The surface this binder covers is a patch of short strands, their adjoining loops and the edges of nearby helices on small ribosomal subunit protein uS8, from the Parcubacteria group. An 86-residue minibinder lies against it through its second and third helices.

Target sequence: MDPVSDMFIRIKNAQRAGHQRVQIPYSRLKHEIAKVLERHGFLDQIERRGKRVRKVLEVGLKGGKDAPAVHDIAFISKPSRRLYSSWRELRAHGRRGIVVVSTPKGVMSGAEARAAKVGGELIAEVW

Starting binder: GEGEIEERVERLHREFRRRFLPQFKDPEEARAAREFARQYKGMFRRRLRRLGKVDREFKLEEGRFMLEHRRKRLREERRERREERQ

Folding the sequences together gives this model.
């Protein structure tokens, strides 16, 4: 399974189950994605834990089962097909919440990418 | 019209490929670069249809930055795959 897809599936499952925290195998990209989600109110308390070889990213979930902060996550790019957007076209994405974009200036939301006037790879829509 | 738009799109696409793709010697990186270039062609077409013109320097620079970013991410992905096999 693609590592970013695995991250999102772990978050969705933990949110649905009403867990307060979820552990995700660490990568720099996943950490950057988590920071965007935290900045936009979907996650909190992001921590990097563990030793060099078995690092994990631990994140907090919000709202419990009754009022989940993460309602759903829809993948956009996949290993078989990477989808890109100019910053000029980013408004077409993330209408329900945000779109997560990997750009040369960092991983950010579509709104942030538009403000920075950079395009990039569309990772997922989160709402 | 549409014929003129497609001619201009093809010229930009050829220029982008000629200028930026030869530097990608690794087969996996070259494939990723070609895939990006195809989508970048579509972005140029949509903008040209909407506005009737496109700033060539702007389009080449934005595309170049995104292409180099894709290369960086691909290298990181490969490194992570190697670590998983160990």
């Amino acid at each position: 399974m693609d590592p970013v897809s695995d991250m999102f599936i772990r978050i969705k499952n933990a949110q649905r189950a009403g867990h307060q925290r979820v552990q995700i195998p660490y990568s720099r990209l996943k950490h950057e994605i988590a920071k965007v989600l935290e900045r936009h109110g979907f996650l909190d308390q992001i921590e990097r834990r563990g030793k060099r070889v078995r690092k994990v990213l631990e994140v907090g979930l919000k709202g419990g089962k009754d009022a989940p902060a993460v309602h759903d996550i829809a993948f956009i790019s996949k290993p078989s097909r990477r989808l890109y957007s100019s910053w000029r076209e980013l408004r077409a994405h993330g209408r329900r919440g945000i779109v997560v974009v990997s750009t040369p200036k960092g991983v950010m939301s579509g709104a942030e990418a538009r403000a920075a006037k950079v395009g990039g790879e569309l990772i997922a829509e989160v709402w | 019209g549409e014929g003129e738009i497609e001619e201009r799109v093809e010229r930009l696409h050829r220029e982008f490929r000629r200028r930026f793709l030869p530097q990608f010697k690794d087969p996996e990186e070259a494939r990723a670069a070609r895939e990006f270039a195809r989508q970048y062609k579509g972005m140029f077409r949509r903008r040209l249809r909407r506005l009737g013109k496109v700033d060539r320097e702007f389009k080449l620079e934005e595309g170049r930055f995104m292409l180099e970013h894709r290369r960086k991410r691909l290298r990181e992905e490969r490194r992570e795959r190697r670590e998983e096999r160990q």

Every structure and outcome here comes from computation, not from an assay. Each variant carries swaps in the binder and is compared with the baseline, the best design up to that point.

## p.Arg47Tyr + p.Arg70His

Both binder arginines sit near like charges. Arg47, in helix 2, lies against target Arg88, while Arg70, in helix 3, touches target Arg82 and hydrogen-bonds to target Tyr84.

Judged against the baseline, the predicted hold is looser. The new side chains keep those contacts without the repulsion, but binder Phe58 leaves target Arg88 and binder Glu62 leaves target Ser86. Removing like charges is apparently not enough, and the contacts don't single out either swap.

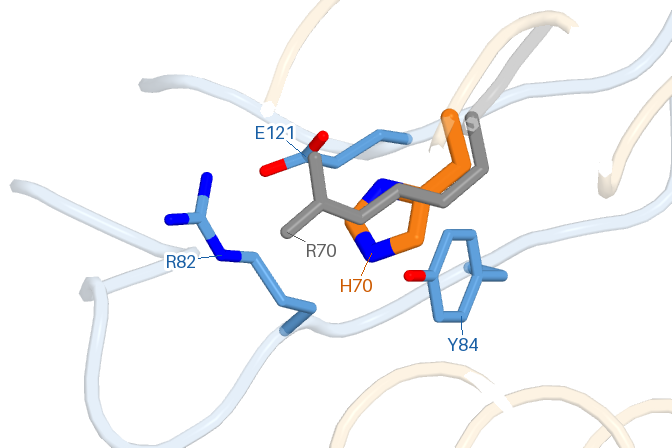
The p.Arg70His swap beside target Arg82, Tyr84 and Glu121, with the old side chain gray, the new one orange and target residues blue. Here and below, any dashes link polar atoms that lie close in one sampled model; the text counts only contacts that most of the models share.

## p.Arg46Lys + p.Glu77Ala + p.Glu84Gly

Binder Arg46 forms a salt bridge with target Glu89, and binder Glu77 forms one with target Arg82. Binder Glu84 has no stable partner.

These swaps seem to hurt predicted binding badly, and the binder has no reliable placement. Alanine cannot make a salt bridge, lysine has less reach than arginine, and glycine weakens helices, so any of them could contribute.

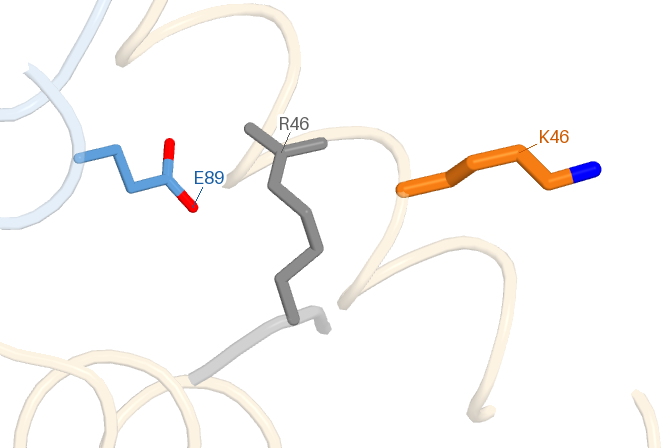
The p.Arg46Lys swap near target Glu89, with the variant superposed on the earlier design's pose.

## p.Gln39Phe + p.Phe65Val

Binder Gln39 hydrogen-bonds to the backbone of target Arg82 and Tyr84 and rests on target Leu83 and Tyr84. Binder Phe65 leans on target Pro104.

Carrying this pair, the binder is predicted to bind far worse. Both replacements keep their packing partners, but the backbone hydrogen bonds vanish. I suspect position 39 most, since phenylalanine offers a strand edge neither donor nor acceptor.

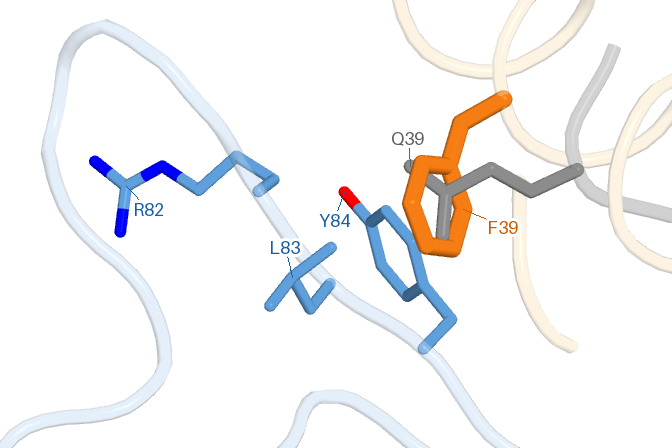
The p.Gln39Phe swap against target Arg82, Leu83 and Tyr84.

## p.Gln39Phe + p.Glu62Met + p.Phe65Leu

Alongside Gln39 and Phe65, this variant changes binder Glu62, which hydrogen-bonds to target Ser86 and the backbone of target Trp87.

The modelled grip is much weaker than the baseline's, with no trustworthy pose. Two polar side chains become hydrophobic at once, which probably leaves the target's hydrogen-bonding groups without partners.

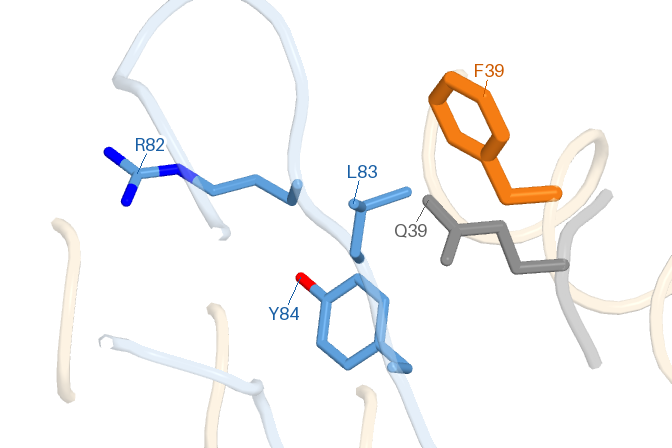
The p.Gln39Phe swap with target Arg82, Leu83 and Tyr84.

## p.Phe36Tyr + p.Glu62Leu + p.Arg73His

Binder Phe36 rests on target Tyr84, binder Glu62 bonds to target Ser86 and Trp87, and binder Arg73 lies against target Leu29.

The combination appears very damaging to predicted binding, and the complex is too uncertain to read. Leucine cannot replace the carboxylate's hydrogen bonds, though the added hydroxyl at 36 and the shorter side chain at 73 may also matter.

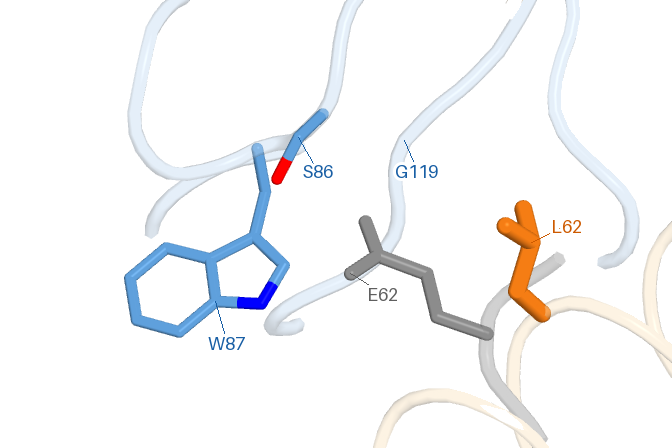
The p.Glu62Leu swap near target Ser86, Trp87 and Gly119, with the variant overlaid on the earlier design's pose.

## p.Met43Phe + p.Arg46Asn

In helix 2, binder Met43 stretches across target Tyr84, Ser85 and Ser86. A turn further on, binder Arg46 pairs with target Glu89.

With these swaps, the binder is expected to bind worse. Phenylalanine covers the same three residues, but asparagine makes no lasting contact. The missing salt bridge is the simplest explanation, although the two swaps aren't separated.

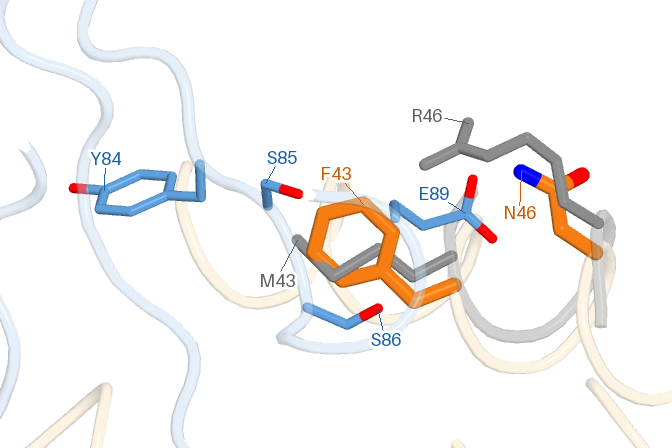
The p.Met43Phe and p.Arg46Asn swaps along target Tyr84, Ser85, Ser86 and Glu89.

## p.Leu51Glu

Binder Leu51, near the end of helix 2, has no consistent contact with the target.

Against the baseline, the predicted hold is firmer. The glutamate forms a salt bridge with target Arg88, which likely explains the gain. Binder Phe58 leaves target Arg88 and binder Glu62 leaves target Ser86, as in the first variant, so those losses alone need not be costly. This variant becomes the baseline.

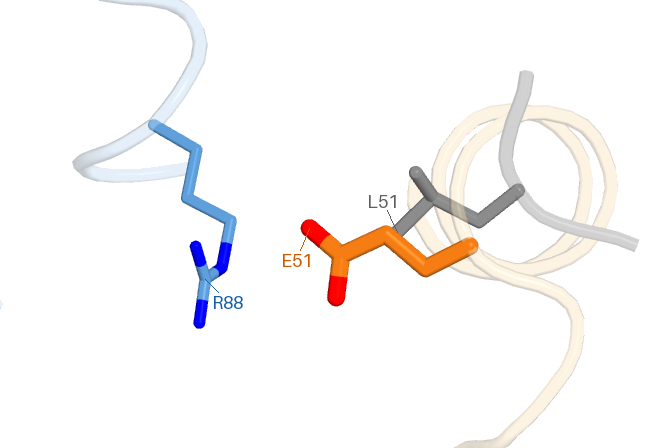
The p.Leu51Glu swap beside target Arg88.

## p.Arg47Tyr + p.Phe65Tyr

Binder Arg47 still lies against the like-charged target Arg88, and binder Phe65 against target Pro104.

This pair seems not to matter for predicted binding, and the baseline stays. Each tyrosine keeps its predecessor's packing partner, and neither hydroxyl finds a new bond. Unless the effects cancel, both sites tolerate tyrosine, which shifts suspicion in the first variant toward p.Arg70His.

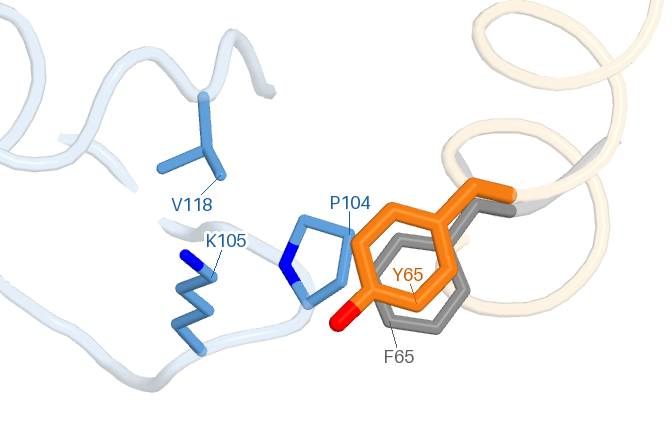
The p.Phe65Tyr swap near target Pro104, Lys105 and Val118.

## p.Arg46Leu

Binder Arg46 both packs against target Glu89 and pairs with its charge.

Carrying leucine there, the binder binds worse in the prediction. The packing survives without the salt bridge, and binder Arg50 pairs with target Glu89 instead. That substitute apparently falls short, and because the swap stands alone, it is good evidence that position 46 needs more than hydrophobic contact.

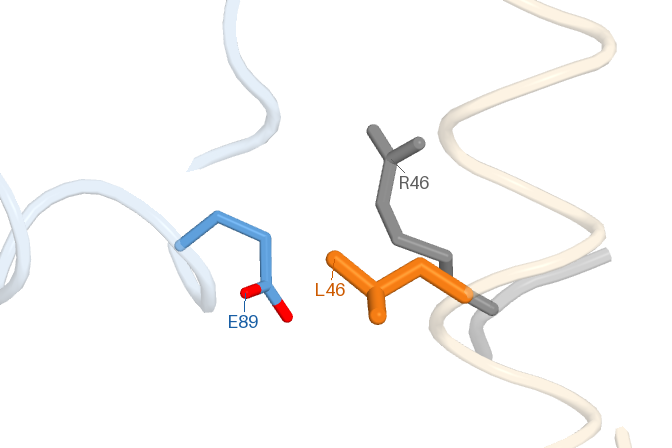
The p.Arg46Leu swap next to target Glu89.

## p.Phe36Trp

Binder Phe36, in helix 2, has a single partner, target Tyr84.

The computed hold is far looser than the baseline's, and no dependable pose emerges. This one swap is responsible. Perhaps the larger indole crowds target Tyr84 or disturbs the binder's own helix packing, but there are no contacts to check that against.

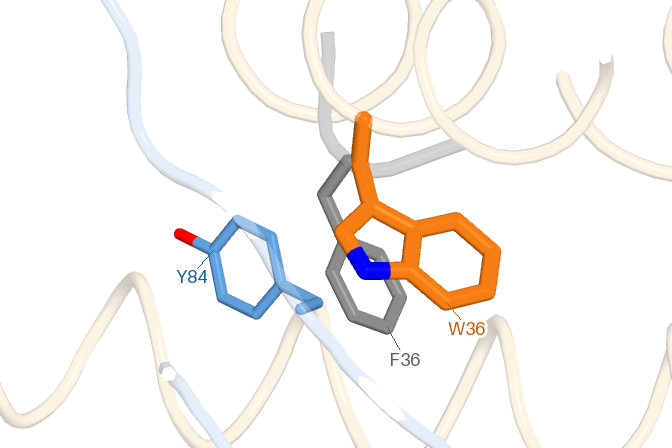
The p.Phe36Trp swap beside target Tyr84.

## p.Arg46Asn + p.Met66Gly

Binder Arg46 bridges to target Glu89, and binder Met66, in helix 3, rests on target Gly119.

Together the swaps seem to cost a great deal of predicted binding, leaving the placement unresolved. Beyond giving up the salt bridge, the variant puts glycine within a helix, which probably both opens a gap at the interface and loosens the helix.

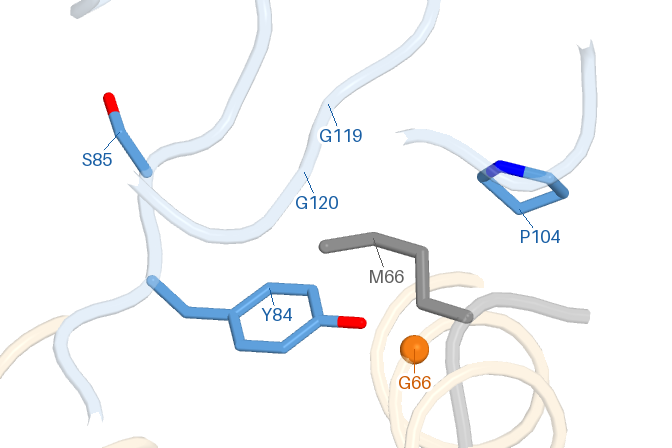
The p.Met66Gly swap facing target Tyr84, Ser85, Pro104, Gly119 and Gly120.

## p.Arg47Lys + p.Glu51Asp + p.Arg73His

Binder Arg47 touches target Arg88, binder Glu51 forms a salt bridge with it, and binder Arg73 rests on target Leu29.

So changed, the binder is predicted to bind much worse, with no convincing pose. The swaps look conservative, but all shorten a side chain, so lost reach may be the problem. This is also the second large loss involving p.Arg73His, though never on its own.

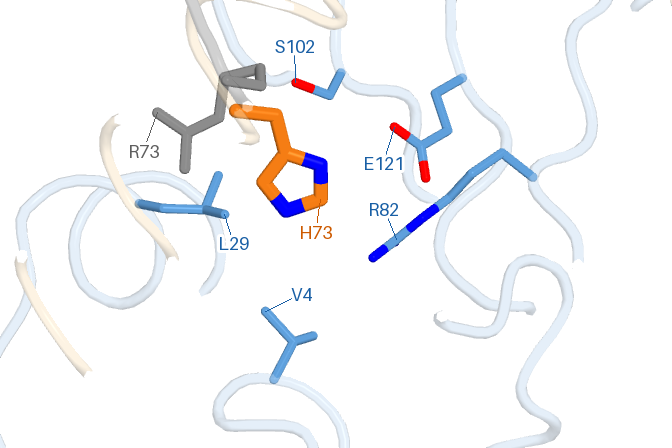
The p.Arg73His swap among target Val4, Leu29, Arg82, Ser102 and Glu121.

## p.Glu35Asp + p.His69Tyr + p.Arg70Glu

Binder Glu35 hydrogen-bonds to the backbone of target Arg82. Binder His69 bonds to target Ser102 and the backbone of target Thr103, and touches target Pro104. Binder Arg70 contacts target Arg82 and Tyr84.

Relative to the baseline, the modelled hold is far weaker, and the docking is unreliable. An acid at 70 might seem to suit target Arg82, but any benefit is hidden here. The shorter aspartate and bulkier tyrosine could both break hydrogen bonds.

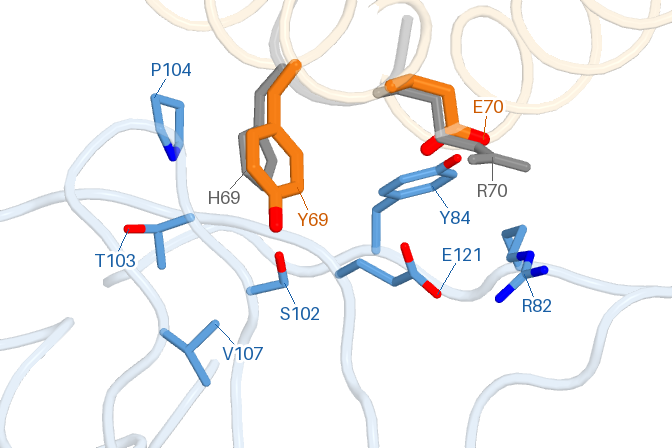
The p.His69Tyr and p.Arg70Glu swaps, superposed on the earlier design's pose, near target Arg82, Tyr84, Ser102, Thr103, Pro104 and Glu121.

## p.Met43Tyr + p.Glu62Gln + p.Phe65Asn

Binder Met43 spans target Tyr84 to Ser86, and binder Phe65 meets target Pro104. In this baseline, binder Glu62 only grazes target Trp87.

These changes look very harmful to predicted binding, and no pose can be trusted. Two hydrophobic contacts acquire polar groups while a charge disappears. Burying those groups could be costly, but the cause remains open.

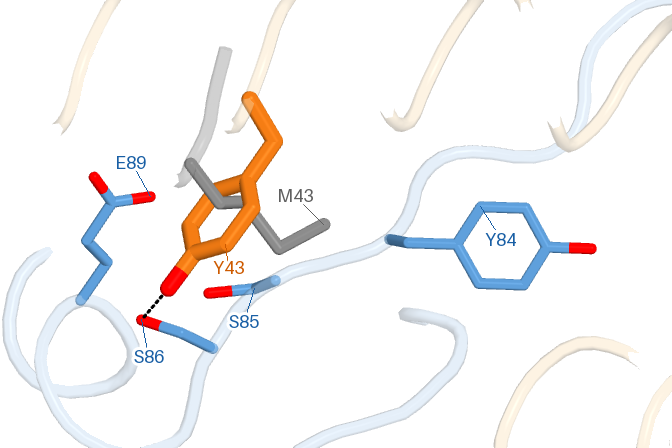
The p.Met43Tyr swap over target Tyr84, Ser85, Ser86 and Glu89.

## p.Phe58Glu + p.Lys59Phe

Binder Phe58 and Lys59 sit early in helix 3, and neither keeps a regular contact in this baseline.

Carrying both swaps, the binder is predicted to bind better. Glu58 just brushes target Arg88 and Phe59 has no stable partner, but the salt bridge to that arginine passes from binder Glu51 to binder Glu62. The benefit may be indirect, through more negative charge near target Arg88. Both swaps join the baseline.

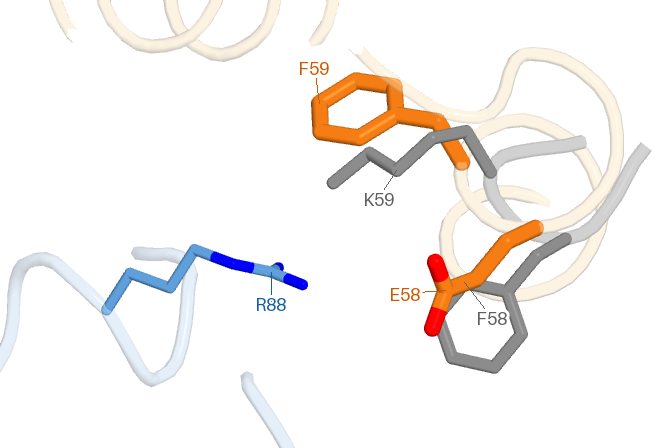
The p.Phe58Glu and p.Lys59Phe swaps near target Arg88.

## p.Met66Leu + p.Glu84Lys + p.Gln86His

Binder Met66 now covers target Gly119 and Gly120. Near the binder's C-terminus, Glu84 and Gln86 only skim target Pro3 and Val53, respectively.

Compared with the baseline, the predicted grip is looser. Leu66 reaches only target Gly119, and both faint terminal contacts go. Binder Glu35 loses its backbone bond, and binder His69 shifts its own from target Thr103 to Ser102. The branched leucine may fit this shallow surface less well than flexible methionine.

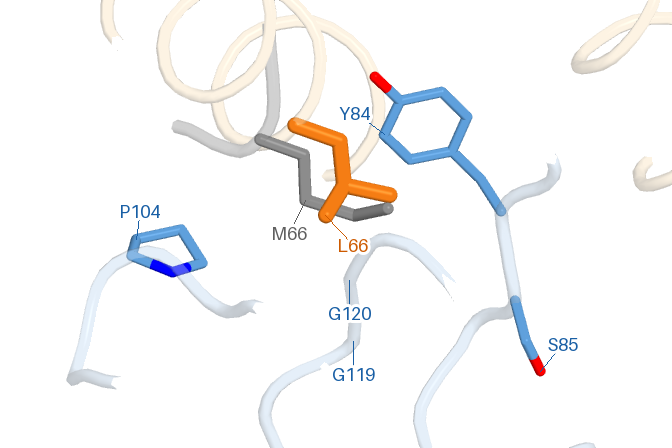
The p.Met66Leu swap opposite target Tyr84, Ser85, Pro104, Gly119 and Gly120.

## p.Asp26Glu + p.Arg47Ala + p.Phe65Ala

Binder Asp26 lies in a loop with no regular target contact. Binder Arg47 sits against target Arg88, and binder Phe65 against target Pro104.

This set seems to help predicted binding and becomes the baseline. Glu26 stays out of contact, Ala47 hardly reaches target Arg88, and Ala65 still meets target Pro104. Binder Glu58 now bridges to target Arg88, binder Phe59 packs against it, and binder Glu62 regains its bond to target Ser86. Since tyrosines at 47 and 65 gave no gain, extra room may count as much as lost repulsion, though no swap is isolated.

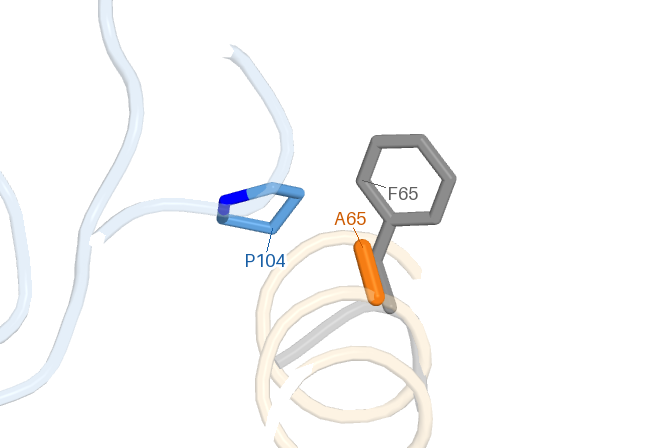
The p.Phe65Ala swap beside target Pro104.

## p.Gln39Trp + p.Glu62Thr + p.Met66Ser

Binder Gln39 holds the backbone of target Arg82 and Tyr84. Binder Glu62 now bonds to target Ser86, Arg88 and the backbone of target Trp87 and Gly119. Binder Met66 covers target Gly119 and Gly120.

With this trio, the binder is expected to bind far worse, and its position becomes uncertain. Tryptophan cannot mimic the amide, and threonine and serine are probably too short, so three anchors are likely compromised together.

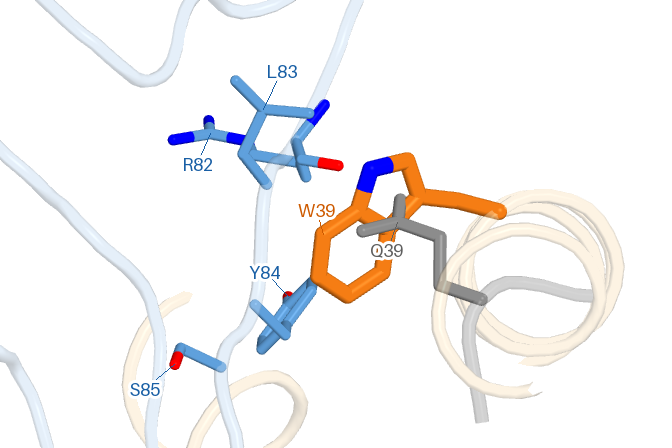
The p.Gln39Trp swap against target Arg82, Leu83, Tyr84 and Ser85.

## p.Glu35Gln + p.Met66Gly + p.His69Phe

Binder Glu35 bonds to the backbone of target Arg82, and binder Met66 lies over target Gly119 and Gly120. Binder His69 bonds to target Ser102 and Thr103.

Set against the baseline, the computed hold is much looser. Gln35 and Gly66 merely graze target Ser80 and Tyr84, respectively. Phe69 packs along target Ser102 to Pro104 but cannot hydrogen-bond. Binder Glu62 also loses its bond to target Gly119, and a regained salt bridge from binder Glu77 to target Arg82 apparently cannot offset these losses.

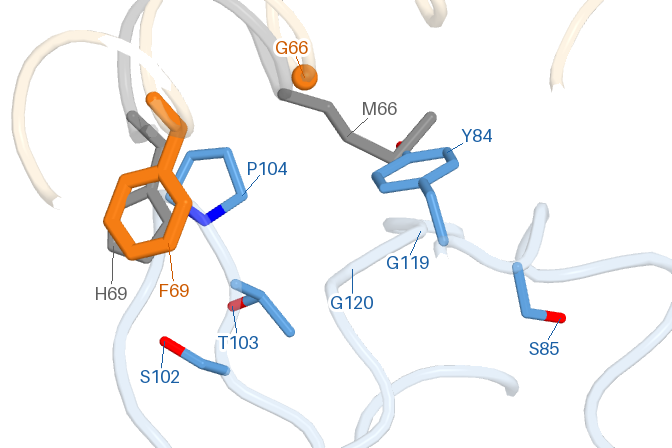
The p.His69Phe and p.Met66Gly swaps near target Tyr84, Ser85, Ser102, Thr103, Pro104, Gly119 and Gly120.

## What this target wants

The best design carries p.Asp26Glu + p.Arg47Ala + p.Leu51Glu + p.Phe58Glu + p.Lys59Phe + p.Phe65Ala. It is predicted to bind far better than the start, with a confidently modelled interface.

Final binder: GEGEIEERVERLHREFRRRFLPQFKEPEEARAAREFARQYKGMFRRALRREGKVDREEFLEEGRAMLEHRRKRLREERRERREERQ

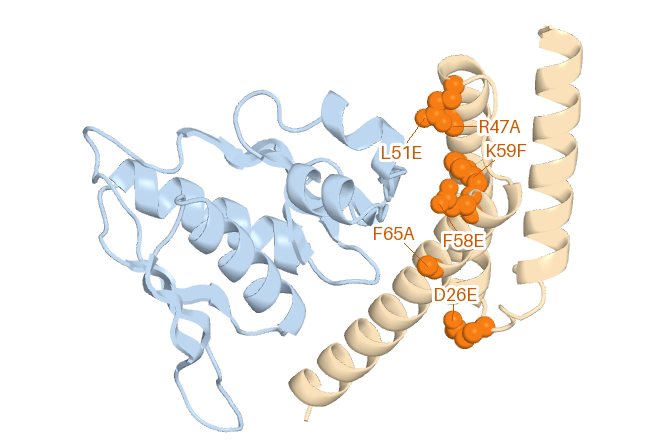
The whole final complex, with the target pale blue, the binder pale orange and side chains that differ from the start as orange spheres.

Along binder helix 2, the predictions favor Glu35 and Gln39 for bonding to the target's backbone at Arg82 and Tyr84. They also favor Phe36 and Met43 for packing around target Tyr84, and Arg46 for pairing with target Glu89. Positions 36 and 46 have single-swap support, while the others rest on combinations.

The improvements gather around target Arg88, where the predictions favor acidic partners. In the final design these are binder Glu58 and Glu62, with Phe59 packed alongside and a small residue at 47. Binder Glu51 is retained but no longer makes its bridge. Further along helix 3, the favored side chains are a flexible methionine at 66 over target Gly119 and Gly120, and a hydrogen-bonding histidine at 69 for target Ser102 and Thr103. Alanine suffices at 65 against target Pro104. At the edge, binder Arg73 and Glu76 pair with target Glu32 and Arg28, respectively.

The predictions disfavor tryptophan at binder position 36 and leucine at 46. Less directly, they argue against hydrophobic replacements at 39, 62 and 69, and against shortening Met66. They also give no reason to remove every like charge: binder Arg70 remains beside target Arg82, and both variants that replace it fare worse.